# Fitting a nanobody to an archaeal zinc ribbon protein

A phenylalanine on a loop of the target, an archaeal zinc ribbon domain-containing protein, sits surrounded by side chains from the starting nanobody's framework, CDR2 and CDR3.

Target sequence: MAKANKKIKYEVLNIMAAIELKQEMDLKHISEVIKGAEYKPESFEGLIYRPPWSYAVVVLRKDGKAICTNVKSMEEVEKVFGGFIEELKRAGVLKERKTCPSCGAILEEEDLVCLECGYVFPPPK

Starting nanobody: DVQLVESGGGLVQPGGSLRLSCAASGRTISTLDMGWFRQAPGKAREFVVAILSNGFTLDAVSLEGRFTISRDNAKNTVYLQINSLRPEDTAVYYCASMNLGRITNYDLESYAEYWGQGTLVTVSS

That phenylalanine is F44, with numbering sequential along each chain rather than by antibody convention. All structures and binding effects here are computed predictions, not measurements. Each trial makes replacements in the parent, the best nanobody so far.

## Trial 1: G101K

The backbone of G101, in CDR3, hydrogen bonds to target N14. What happens with lysine here?

Prediction: Predicted affinity is far lower, and no reliable binding pose emerges. A long, positively charged side chain may be a poor match here.

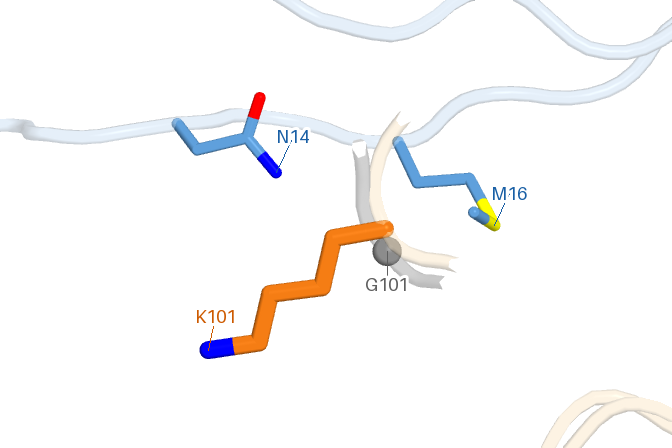
G101K overlaid on the parent's pose near target N14 and M16, with the old side chain gray, the new orange and target residues blue. Dashes in these pictures mark polar contacts in a single prediction; the description keeps to bonds found in a majority of the models.

## Trial 2: F56S, G101H, I103N, Y106R

In CDR2, F56 lies against target R61, K65, A66 and I67. In CDR3, the G101 and I103 backbones bond to target N14 and T69, respectively. Y106 nestles among target E38, Y39, K40, S43, F44 and I48, hydrogen bonding to the backbone of E38, K40 and G46. How do more polar residues fare?

Prediction: The complex becomes uncertain, with much lower predicted affinity. Lost aromatic packing is a plausible cause, though no replacement is isolated.

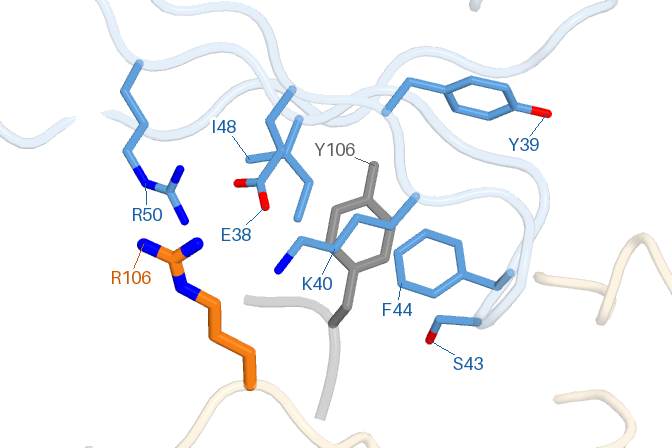
Y106R overlaid on the parent's pose near target E38, K40 and F44.

## Trial 3: Y106W

Can tryptophan stand in for Y106 against the target's F44 loop?

Prediction: Predicted affinity falls sharply, and the nanobody has no convincing placement. The double ring may be too large.

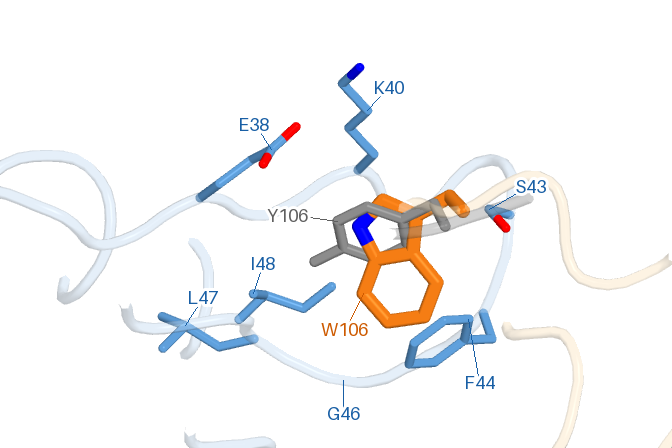
Y106W overlaid on the parent's pose near target F44, G46 and I48.

## Trial 4: F56D, T57V, D59I, G101L

F56 rests on target R61, to which T57 hydrogen bonds. The D59 and G101 backbones bond to target E45 and N14, respectively. What if all four change?

Prediction: Far lower predicted affinity follows, without a dependable pose. Putting a charge in place of the F56 ring may contribute.

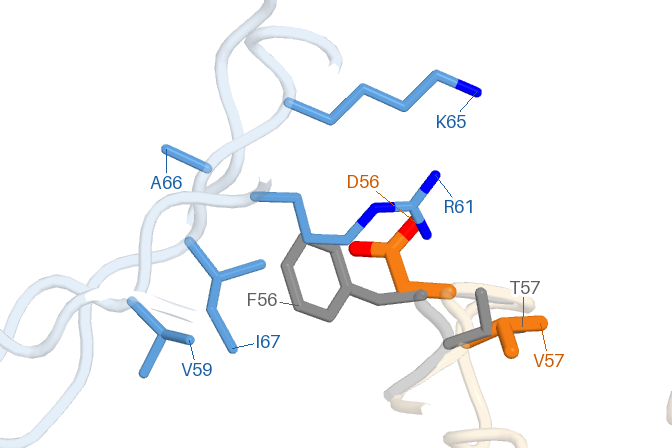
F56D and T57V overlaid on the parent's pose near target R61, K65 and I67.

## Trial 5: N105M, Y106I

N105 grazes target F44, I48 and R50, while Y106 fits against the F44 loop. Do flexible or branched nonpolar side chains suit this pair?

Prediction: Predicted affinity is much lower and the pose unresolved. Isoleucine probably cannot cover the surface that the ring does.

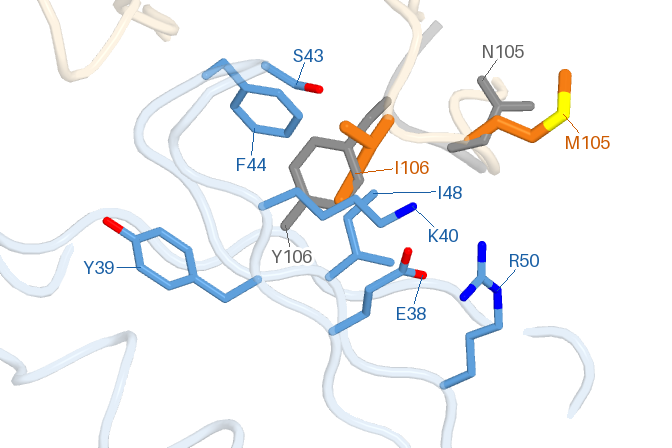
Y106I and N105M near target F44, I48 and R50.

## Trial 6: R102T, N105S

In CDR3, R102 leans on target N14 and bonds to the backbone of target L13, while N105 makes only glancing contact. What do smaller polar residues do?

Prediction: Predicted affinity is higher, making this the new parent. T102 brushes target N14 and T69, and S105 keeps the light contacts of N105. These contacts do not explain the gain.

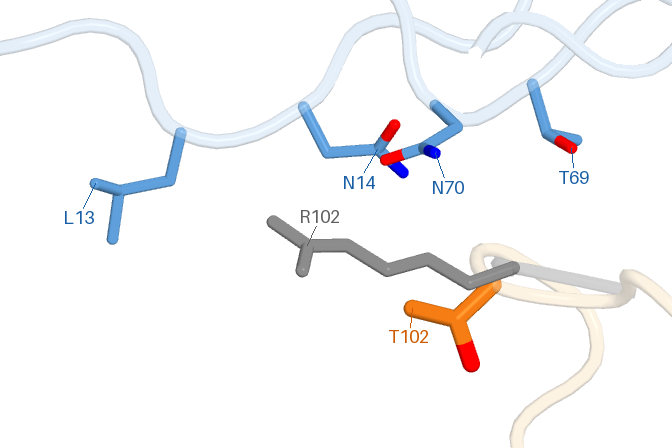
R102T near target L13, N14 and T69.

## Trial 7: G101Q

G101 meets target N14 through its backbone. What does a glutamine side chain change?

Prediction: Predicted affinity rises, and Q101 is carried forward. It keeps the backbone bond and reaches target M16, while T102 settles against target N14. Glutamine may help by adding contact without lysine's charge.

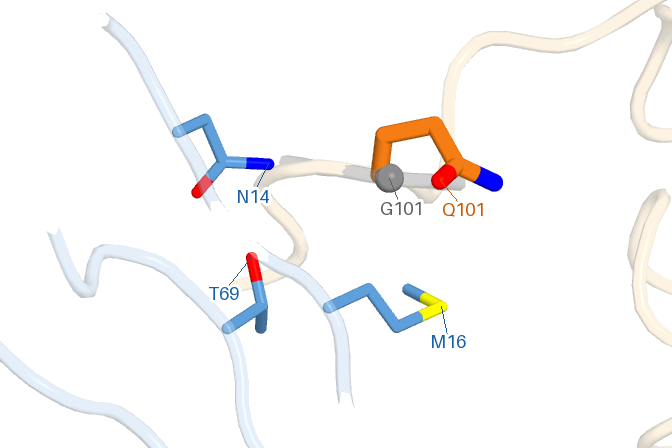
G101Q near target N14, M16 and T69.

## Trial 8: F56N, D59Y

F56 covers the target strands around R61 and I67, and D59 pairs backbone to backbone with target E45. Can asparagine and tyrosine take over?

Prediction: No trustworthy pose remains, and predicted affinity is far lower. Losing the F56 ring is again a suspect, but D59Y could also matter.

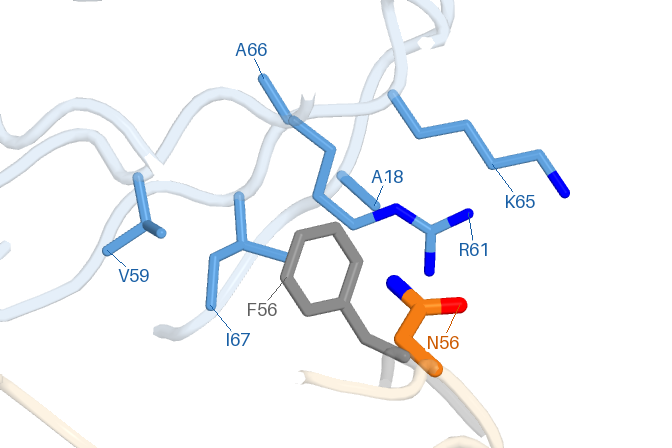
F56N overlaid on the parent's pose near target R61, K65 and I67.

## Trial 9: Q101Y

Q101 touches target N14 and M16. How does tyrosine compare?

Prediction: Tyrosine gives lower predicted affinity. The backbone bond to N14 survives, but the M16 contact goes, as does packing by T102 on target N14 and T104 on target V57. New contacts, including a bond from T102 to target T69, apparently do not compensate.

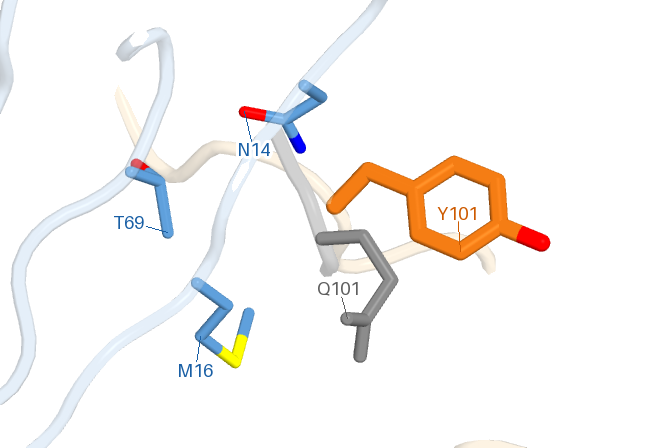
Q101Y near target N14, M16 and T69.

## Trial 10: T102R

T102 sits against target N14. What if arginine returns?

Prediction: Predicted affinity drops steeply, although R102 regains its bond to target L13. I103 gains packing on target V59, while T104 loses target V57. Arginine may shift CDR3 unfavorably, which suggests that threonine contributes to the gain in trial 6.

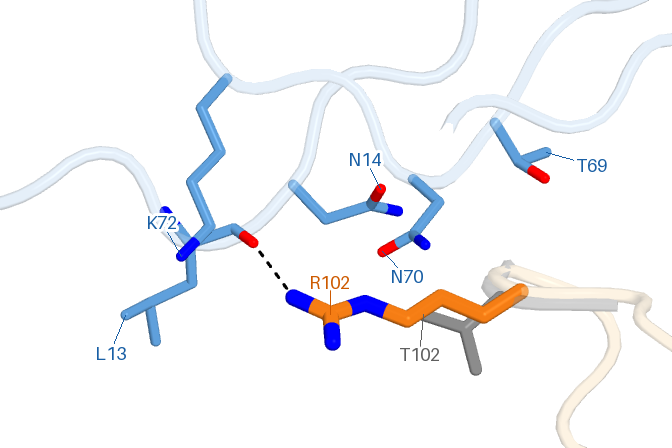
T102R near target L13, N14 and K72.

## Trial 11: I103K, S105D

I103 now skims target F44, V57, V59, T69 and N70, and S105 skims target I48 and R50. Do charges suit these positions?

Prediction: The pair has much lower predicted affinity. K103 finds no lasting partner, D105 touches only lightly, and T104 loses target V57. Despite new bonds elsewhere, placing charges by this largely nonpolar surface may cost too much.

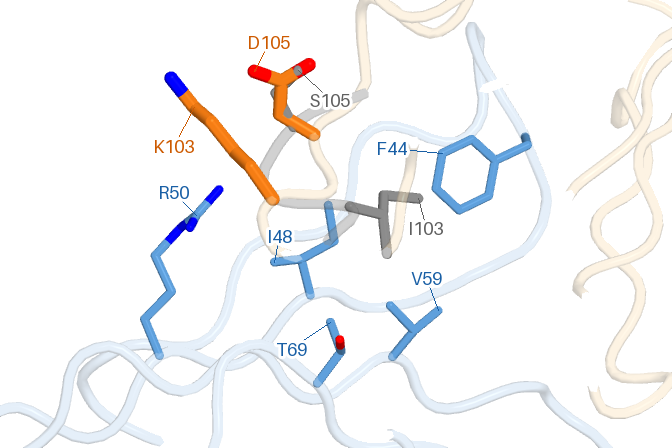
I103K and S105D near target F44, R50 and V59.

## Trial 12: F56V, Y106W

F56 lies by target I67, and Y106 by target F44. What if the first shrinks and the second grows?

Prediction: Predicted affinity is far lower, with no clear pose. Y106W does similar damage alone in trial 3, so the effect of F56V is unknown.

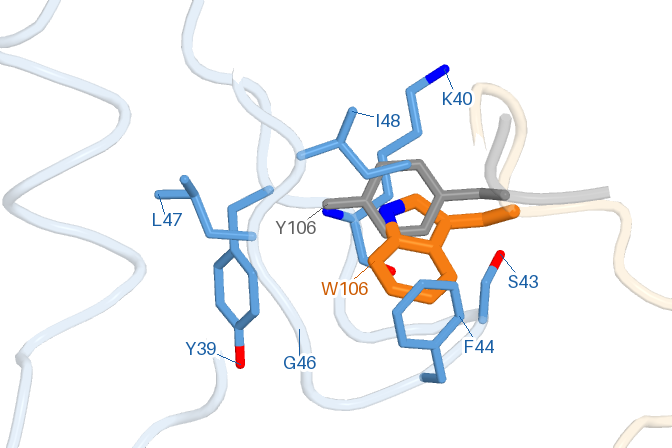
Y106W overlaid on the parent's pose near target K40, F44 and I48.

## Trial 13: Y106V

Besides packing into the F44 loop, Y106 now bonds to the target backbone at E38, K40, G46 and I48. How does valine fare?

Prediction: Predicted affinity is lower. V106 still touches target E38, K40, F44 and I48 and adds a backbone bond to S43. Tyrosine's bonds and its contact with target Y39 vanish, and T102 and T104 lose contacts too. Valine probably underfills the site.

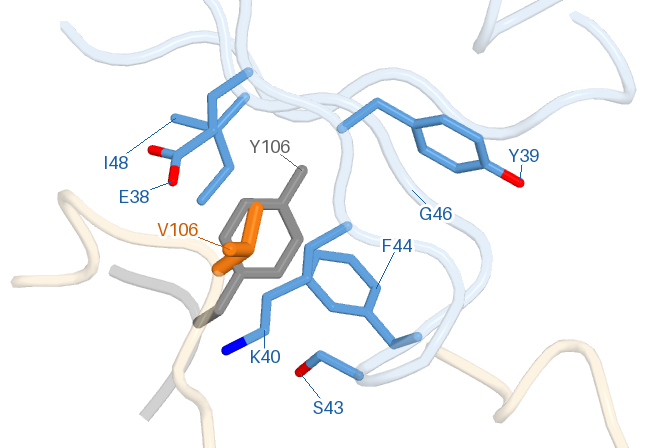
Y106V near target Y39, F44 and I48.

## Trial 14: L58W, D59E

In CDR2, L58 presses on target F44, and D59 bonds to the backbone of target E45. What do larger side chains do?

Prediction: They leave predicted affinity much lower and the pose in doubt. Tryptophan may crowd F44, though it is not tested alone.

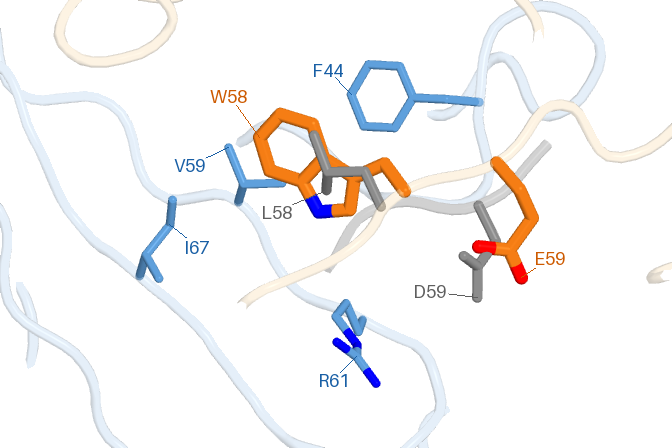
L58W and D59E near target F44, V59 and R61.

## Trial 15: L52Y, I103L, S105N, Y106F

L52, in CDR2, contacts target M16. I103 and S105 touch the target faintly, while Y106 fills the site beside target F44. How does this combination fare?

Prediction: Higher predicted affinity makes this the parent. Y52 spans target M16 and I67, and binder N54 also reaches M16. L103 and N105 remain peripheral. F106 keeps tyrosine's packing partners and makes a backbone bond to target S43, so the hydroxyl appears dispensable here.

Q101 now bonds to target N14 through its side chain and leaves M16, while T102 loses its packing on N14. Broader coverage by Y52 may help, but no single replacement can take the credit.

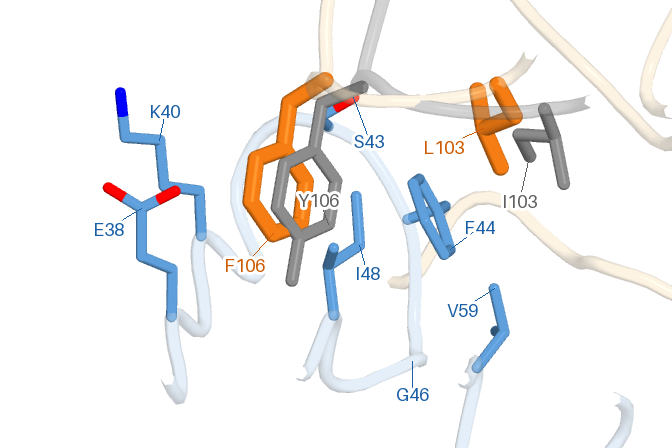
Y106F and I103L near target F44, I48 and V59.

## Trial 16: L58F, Q101L

L58 touches target F44, and Q101 hydrogen bonds to target N14. What happens with phenylalanine and leucine?

Prediction: Predicted affinity is far lower. F58 still meets F44, while L101 lies against target M16 and T69 without bonding to N14. The missing bond or the extra bulk at 58 could be responsible.

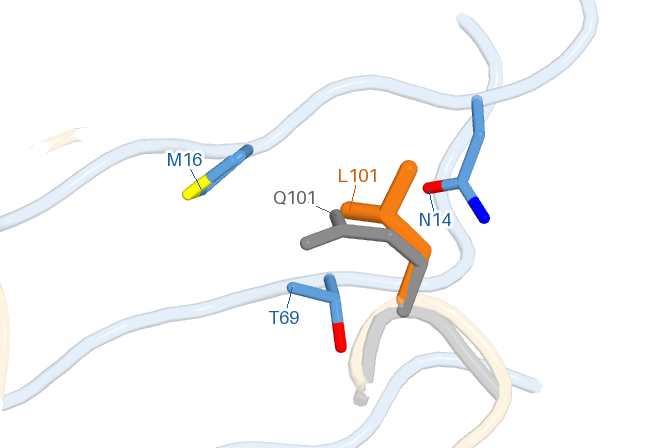
Q101L near target N14, M16 and T69.

## The final design: L52Y, G101Q, R102T, I103L, Y106F

Trial 15 gives the best design, with a confidently modelled interface and far higher predicted affinity than the start. Position 105 is back to asparagine.

Final nanobody: DVQLVESGGGLVQPGGSLRLSCAASGRTISTLDMGWFRQAPGKAREFVVAIYSNGFTLDAVSLEGRFTISRDNAKNTVYLQINSLRPEDTAVYYCASMNLQTLTNFDLESYAEYWGQGTLVTVSS

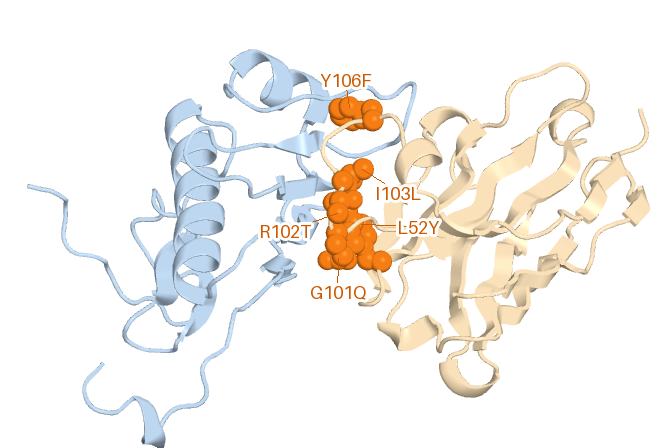
The final complex, with the target pale blue, the nanobody pale orange and side chains that differ from the start as orange spheres.

## What this target wants

The predictions favor a nonpolar collar around target F44, formed by binder F47, L58, L108 and a single aromatic ring at 106. Phenylalanine or tyrosine suits 106, whereas valine and especially tryptophan lower predicted affinity.

In CDR2, the favored design lays Y52 and F56 over the target patch around M16, R61 and I67. It also keeps the hydrogen bonds from T57 to target R61 and from the D59 backbone to target E45. Every trial that replaces F56 or enlarges L58 fares poorly, although always alongside other replacements.

Near target N14, the predictions favor neutral polar residues of modest size: glutamine at 101 and threonine at 102. They argue against lysine or tyrosine at 101, arginine at 102 despite its extra hydrogen bond, and the charged pair K103 and D105.